Interviewer: The target is a cupin domain-containing protein from Pseudomonadota: MTDNNKPLRFATFRHADADPAAGIPIMEMTPLSDVAMEGAMQLTAAGVESGHENRLLFSGGGFSLLYAWFKSGYPLPRHTHNCDCLYYITGGSVLMGNDELHAGDGFFVGEDVPYTYVAGARGVEILEFRASERFDIKVLADNPQFWARALQTVADKQTTWADEPRPGANNQE

The starting minibinder is: MKEIRKKIVKWLRAAKAFFEVYIENFNIDKERFIKLLERKREKYAPFISPELQKEFDEFIEKIKKR

Predicted starting complex, target first:
Amino acid sequence: MTDNNKPLRFATFRHADADPAAGIPIMEMTPLSDVAMEGAMQLTAAGVESGHENRLLFSGGGFSLLYAWFKSGYPLPRHTHNCDCLYYITGGSVLMGNDELHAGDGFFVGEDVPYTYVAGARGVEILEFRASERFDIKVLADNPQFWARALQTVADKQTTWADEPRPGANNQE
Amino acid sequence: MKEIRKKIVKWLRAAKAFFEVYIENFNIDKERFIKLLERKREKYAPFISPELQKEFDEFIEKIKKR
């Protein structure tokens, strides 16, 4: 049951209260292409789920805030979201083209703009802020070579991922 | 033949894992996933044992009931 039309006035949230097993309940998946479905199927079987952790920190008052930890080298497929997205890195780094963004840095991705990134060598902890309480994801990776490379990455990394520490604030580079 | 059979077993394992993580959790693409399974079942039929055929068929029926 949603609240009876009363606007949210005040709230706090704690990282520890967000259940990582719940994933991203405010994200709606759009149908995958056949290539992406086969690719995602192979990554799932190879253990890709051990390479990340998501927590819904807050959704309300017209806003949402997600926490994501992507472990080292995590192969994020190119995708879009149906709202503007603002990202802030709290630990580790993101490789975006020829740029590397570190804790304290961030980036903006507009509604329906295709993007991806690769988690840096220590992984990345990142916050995702949206002026929307729900959003979608549309996976655009229709290139079988992406999925083959991603599968190789998961195969190489998944045992390392199991014991990989959070990048933390103590490591500046 | 033995190599093809190993690949098919791995494929079915992948499909089962994907169903639990994606199809079941998000309840989308179910019809397309069933069609993919049926196409693969037909394609793989000459290369797999009656036991693996049954495993395929039981999985497809399980998904259709959900």

Designer: All structures and binding outcomes here are computed predictions, not measurements.

Interviewer: How would glutamate in place of the binder's Phe18, aspartate for Phe33, glutamine for Leu36 and arginine for Lys40 change the predicted interaction?

Designer: They would weaken it greatly, leaving no reliable pose. Phe18, on the first helix, lies against the target's Met37, Ala40 and Met41. On the second, Phe33 and Leu36 brush that patch, while Lys40 pairs with target Glu38. Burying polar groups against methionines is probably costly. The starting binder remains the working design, which only an improved mutant replaces.

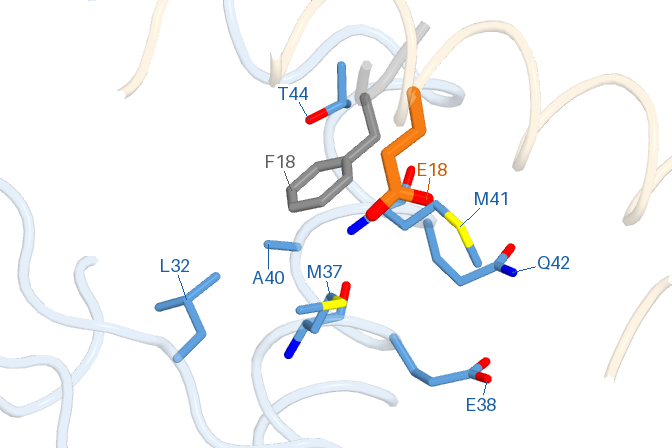
Glutamate (orange) in place of Phe18 (gray), overlaid on the earlier pose near target Met37, Ala40 and Met41 (blue). In every panel, a dashed line is a polar contact in that particular model; some don't hold up in repeat predictions, and the text doesn't count them.

Interviewer: Say what glutamates in place of Ala14 and Ala17, isoleucine for Phe18 and asparagine for Asp29 do.

Designer: They sharply loosen the predicted interaction, and no convincing pose emerges. Both first-helix alanines face target Met41, Thr44 or Ala45, which offer no compensating charge. Loop residue Asp29's hydrogen bond to the target's Leu32 backbone is also at stake.

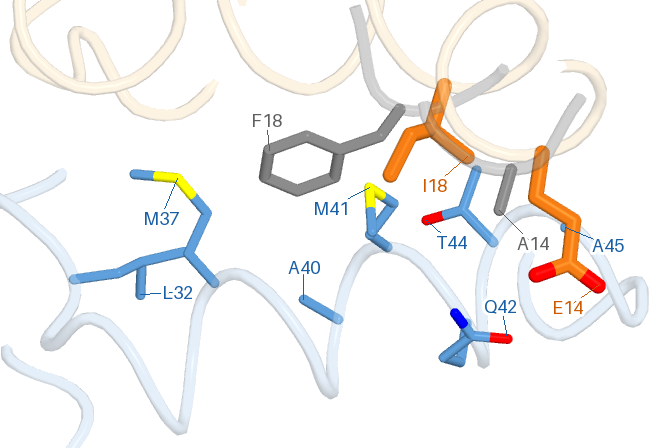
Isoleucine at 18 and glutamate at 14, overlaid on the earlier pose near target Met37 and Met41.

Interviewer: With proline in place of Phe26, glycine for Asn27, phenylalanine for Ile28 and lysine for Arg32, is the mutant predicted to bind worse?

Designer: No, better, and it becomes the working design. In the binder's loop, Pro26 meets target Glu28, Phe28 covers target Met29, and Asn25 gains a hydrogen bond to Met29's backbone, though Asp29 loses its bond. On the second helix, Lys32 still bonds to target Leu32's backbone, while Arg39 takes over the salt bridge to target Asp34. Proline and glycine may favor a better-fitting turn, but the credit is shared.

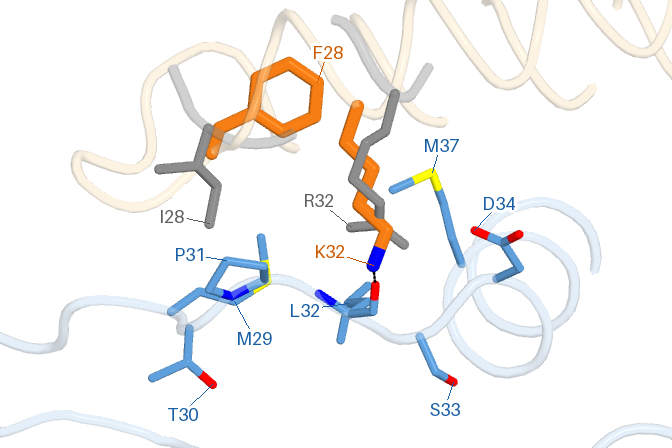
Lysine at 32 and phenylalanine at 28 near target Met29, Leu32 and Asp34.

Interviewer: How would glycine in place of Pro26 and isoleucine for Arg39 change things?

Designer: They would weaken predicted binding. Neither new residue keeps steady contact, so the packing on target Glu28 and the bridge to Asp34 disappear, along with Asn25's hydrogen bond. Glycine may also slacken the loop.

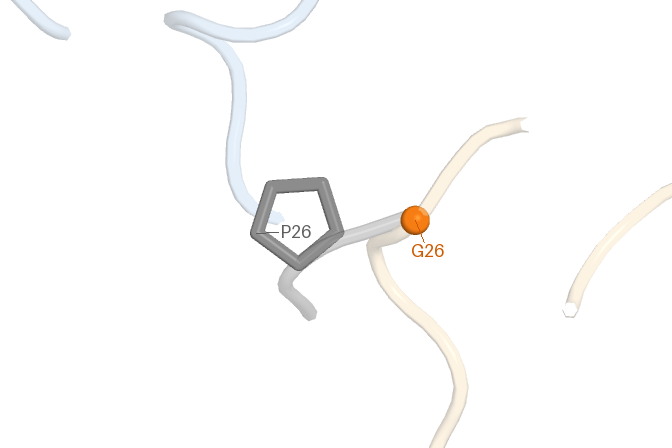
Glycine in place of Pro26, with the old binder overlaid on the new pose.

Interviewer: Say what alanine in place of Gly27 does.

Designer: It loosens the predicted interaction drastically, leaving no trustworthy pose. This loop glycine only grazes target Glu28 and Met29, so contacts explain little. The turn may need backbone angles that alanine disfavors, or lack room for a methyl group.

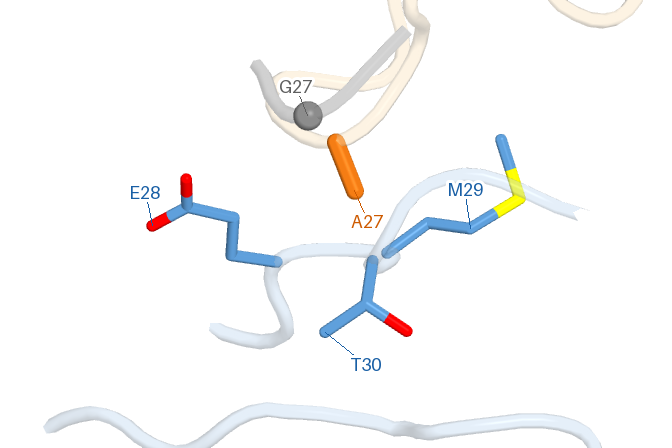
Alanine at 27, overlaid on the earlier pose near target Glu28 and Met29.

Interviewer: Is binding predicted to be worse with isoleucine in place of Val21, methionines for Asn25 and Lys32, and isoleucine for Leu36?

Designer: Yes, worse. Ile21, on the first helix, still meets target Thr44 and Glu49, and Ile36 retains Met37. But methionine side chains cannot donate the hydrogen bonds to target Met29 and Leu32, and Lys40's salt bridge goes too. New contacts from binder Pro26 and Phe33 apparently don't compensate.

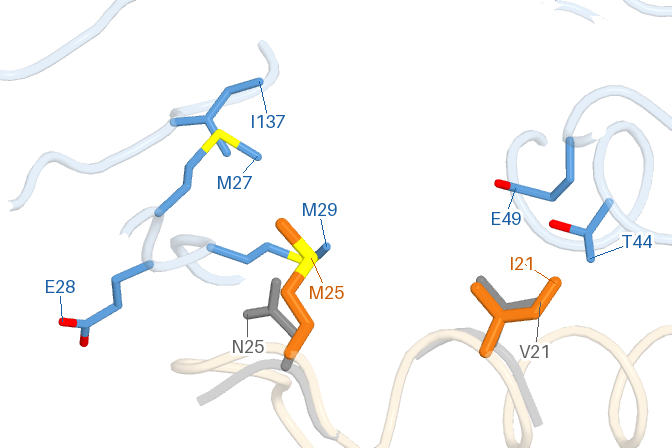
Methionine at 25 and isoleucine at 21 near target Met29, Thr44 and Glu49.

Interviewer: How would arginines in place of Trp11 and Val21, isoleucine for Ala15 and tryptophan for Lys32 affect the interaction?

Designer: They would weaken it severely in the model, with no dependable pose. On the first helix, Trp11 hydrogen-bonds to target Glu38 and, with Ala15, packs against Met41. Losing that ring while adding bulk elsewhere plausibly spoils the fit.

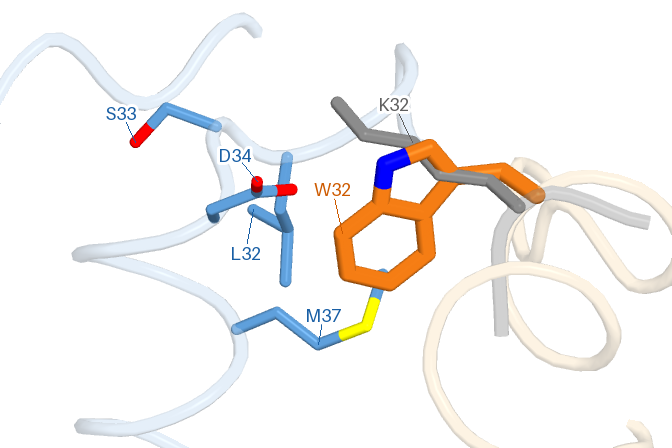
Tryptophan at 32, overlaid on the earlier pose near target Leu32, Asp34 and Met37.

Interviewer: Say what leucine in place of Phe33 does.

Designer: It tightens the predicted interaction greatly and joins the working design. Phenylalanine only skimmed target Met37 and Met41; leucine settles against Met37, and binder Leu36 reaches Met41. Pro26 gains packing on target Pro25 and a backbone hydrogen bond with Met29, while Asn25 loses its bond. The smaller side chain may let the binder seat more closely here.

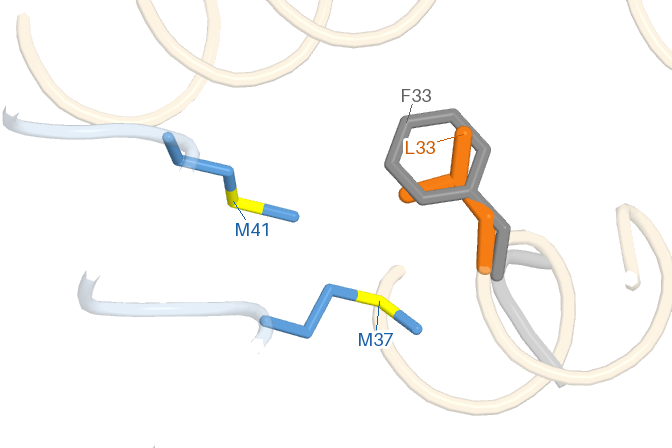
Leucine in place of Phe33 beside target Met37 and Met41.

Interviewer: With isoleucine in place of Ala14, valines for Pro26 and Leu33, and leucine for Phe28, is predicted binding worse?

Designer: Yes, far worse, without a credible pose. Everything stays hydrophobic, so shape is the likelier problem. Isoleucine could crowd target Met41, and the loop loses its proline and the ring against target Met29.

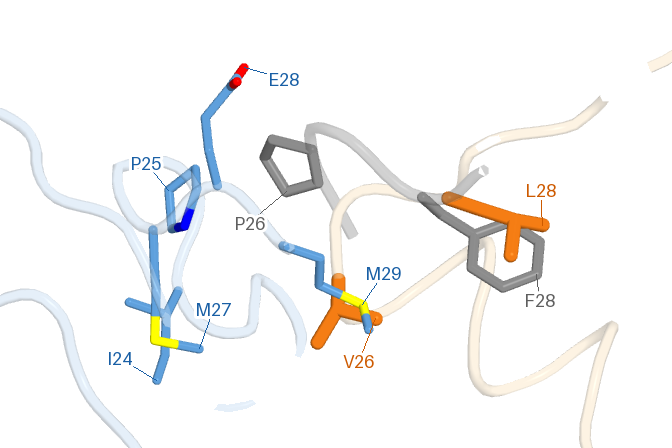
Valine at 26 and leucine at 28, overlaid on the earlier pose near target Pro25, Glu28 and Met29.

Interviewer: How would leucine in place of Pro26 and valine for Leu33 change the interaction?

Designer: They would weaken predicted binding greatly, and the pose becomes uncertain. Proline's ring may hold the backbone ready to bond with target Met29, and valine may be too short to reach Met37. Either could be responsible.

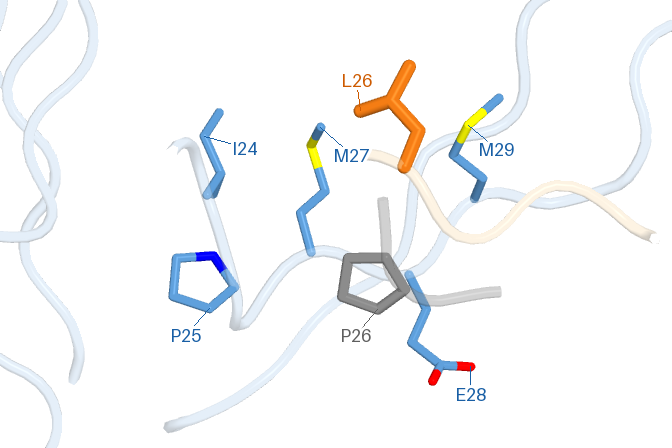
Leucine at 26, overlaid on the earlier pose near target Pro25 and Met29.

Interviewer: Say what serine in place of Met1 and glutamine for Asn25 do.

Designer: They tighten the modelled interaction, and both enter the working design. Gln25 keeps the packing on target Met29 and adds hydrogen bonds to the backbone of target Ile24 and Met27, probably through its longer reach. Position 1 has no steady contact before or after, so glutamine is the likelier contributor.

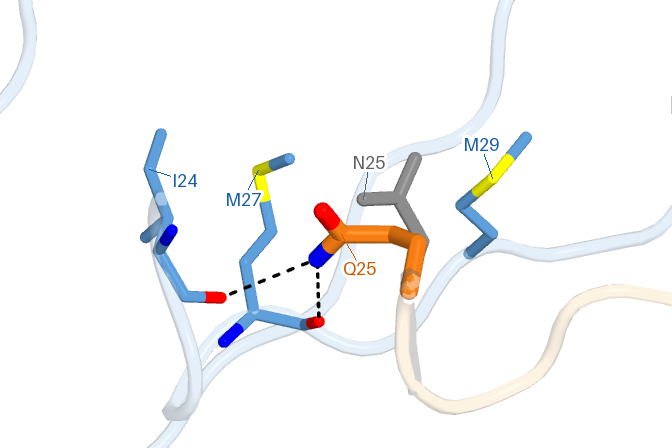
Glutamine in place of Asn25 beside target Ile24, Met27 and Met29.

Interviewer: Do histidines in place of Trp11 and Phe18, phenylalanine for Ala15 and aspartate for Phe28 make predicted binding worse?

Designer: Yes, much worse, with no clear pose. Trp11 and Phe18 cover target Met41, with Phe18 also reaching Leu32, Met37 and Ala40. Smaller, more polar rings probably cover this patch poorly, while phenylalanine could overfill Ala15's space.

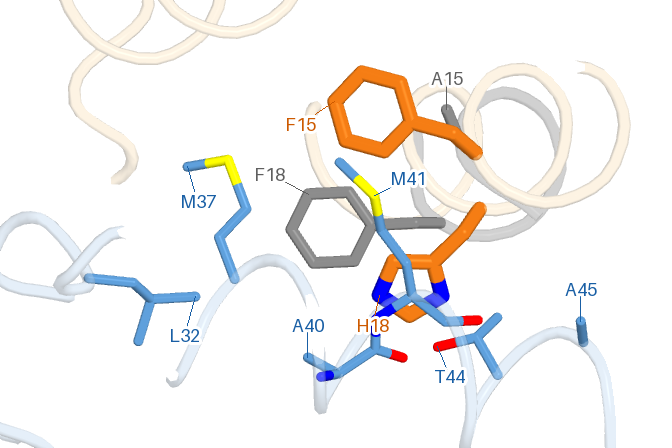
Histidine at 18 and phenylalanine at 15, overlaid on the earlier pose near target Met37 and Met41.

Interviewer: How would methionine in place of Phe18, histidine for Val21, leucine for Gln25 and isoleucine for Pro26 affect binding?

Designer: They would weaken it markedly, and no firm pose is predicted. Leucine cannot make glutamine's hydrogen bonds, and the other mutations alter packing on the target's helical patch and Pro25, so several causes are possible.

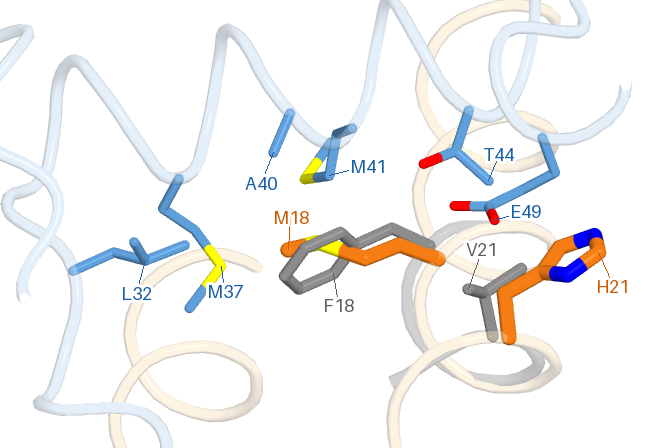
Methionine at 18 and histidine at 21 near target Met41, Thr44 and Glu49.

Interviewer: Say what phenylalanine in place of Leu33 does.

Designer: Nothing notable; the predicted interaction holds, and the working design keeps leucine. Phenylalanine now packs against target Met37, although binder Leu36 loses Met41. Leucine's earlier advantage thus seems to depend on context, perhaps on Gln25 now securing the loop. The contacts don't settle it.

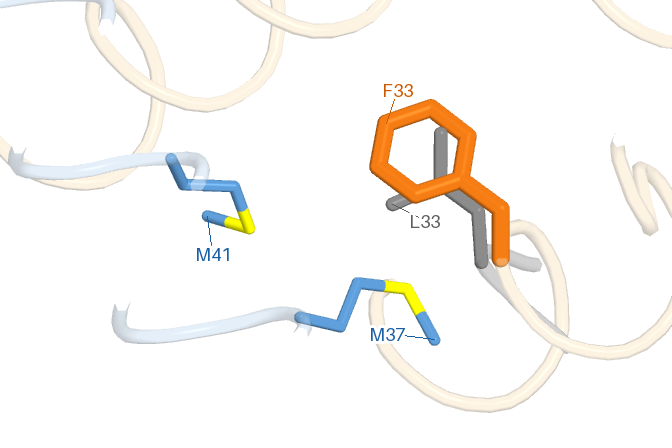
Phenylalanine in place of Leu33 beside target Met37 and Met41.

Interviewer: With leucine in place of Ala14, isoleucine for Ala17, leucine for Gln25 and histidine for Lys40, is binding expected to be worse?

Designer: Yes, far worse, with no reliable pose. Larger residues may push the first helix away from target Met41 and Ala45. Gln25's bonding amide is gone, and mostly neutral histidine is a poor partner for target Glu38.

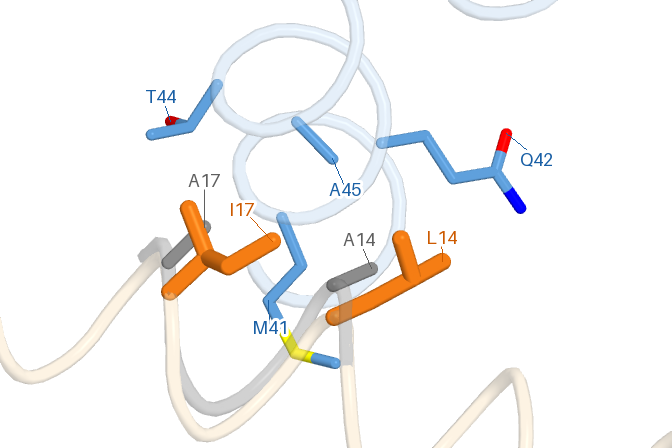
Leucine at 14 and isoleucine at 17 near target Met41, Thr44 and Ala45.

Interviewer: How would phenylalanine in place of Ala14, histidine for Tyr22, valine for Leu36 and tyrosine for Lys40 change the interaction?

Designer: They would greatly weaken predicted binding. Phe14 reaches target Met41, Gln42 and Ala45, and His22, on the first helix, keeps tyrosine's contact with Met29. But Val36 merely grazes Met37, Tyr40 forfeits the salt bridge, and binder Ala15 and Phe18 lose Met41 and Leu32, respectively. More contact at one position doesn't ensure a better overall fit.

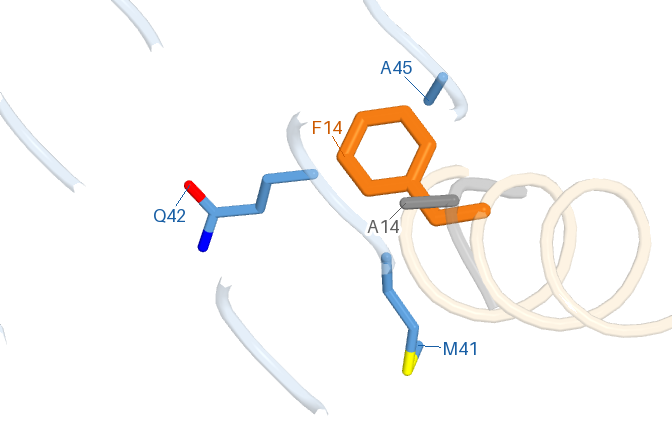
Phenylalanine in place of Ala14 beside target Met41, Gln42 and Ala45.

Interviewer: Say what tyrosine in place of Trp11, methionine for Ala14, isoleucine for Phe18 and asparagine for Asp29 do.

Designer: They loosen the predicted interaction severely, leaving the pose unresolved. Three of them reshape the surface around target Met41, which seems likelier to matter than changing Asp29's packing against target Pro31.

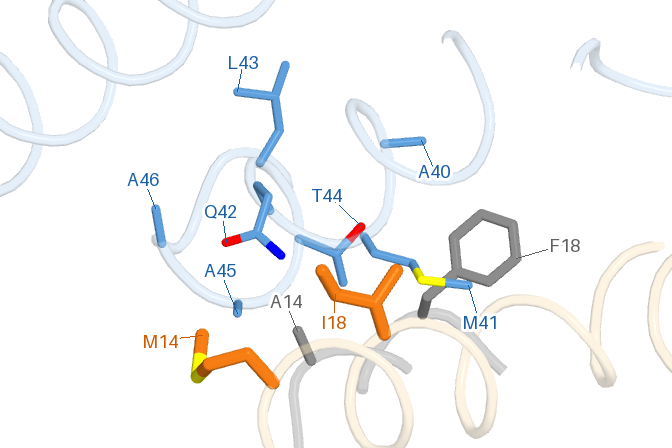
Isoleucine at 18 and methionine at 14, overlaid on the earlier pose near target Ala40, Met41 and Ala45.

Interviewer: Which design comes out best?

Designer: The working design with Ser1, Gln25, Pro26, Gly27, Phe28, Lys32 and Leu33. It has a confidently modelled interface and is predicted to bind far better than the start: SKEIRKKIVKWLRAAKAFFEVYIEQPGFDKEKLIKLLERKREKYAPFISPELQKEFDEFIEKIKKR

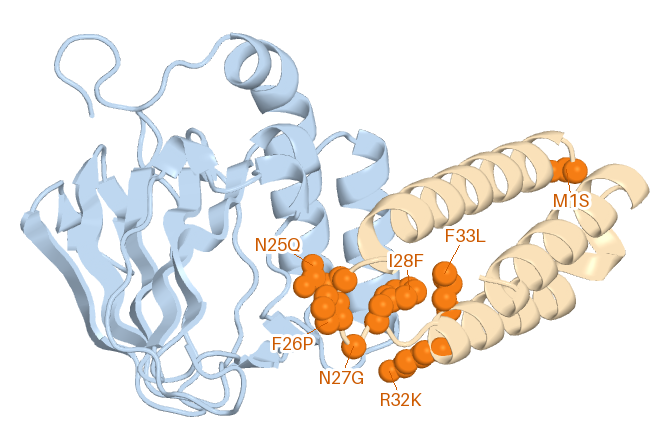
The final complex, with the target pale blue, the binder pale orange and mutated side chains as orange spheres.

Interviewer: What does this target want from a binder?

Designer: The predictions favor close hydrophobic cover for target Met37 and Met41: aromatic Trp11 and Phe18, small Ala14 and Ala15, Leu36, and leucine or phenylalanine at 33. Binder Val21 and Tyr22 extend the packing to target Thr44 and Met29. They favor Pro26 and Gly27 in the loop, Gln25 and Lys32 donating hydrogen bonds to the target's backbone, and positive Arg39 and Lys40 opposite its Asp34 and Glu38.

They disfavor charges against the methionine patch, extra bulk at the alanines, removing those polar anchors, and replacing Pro26 or Gly27. Most of these warnings come from combined mutations; only the one about Gly27 rests on a single change.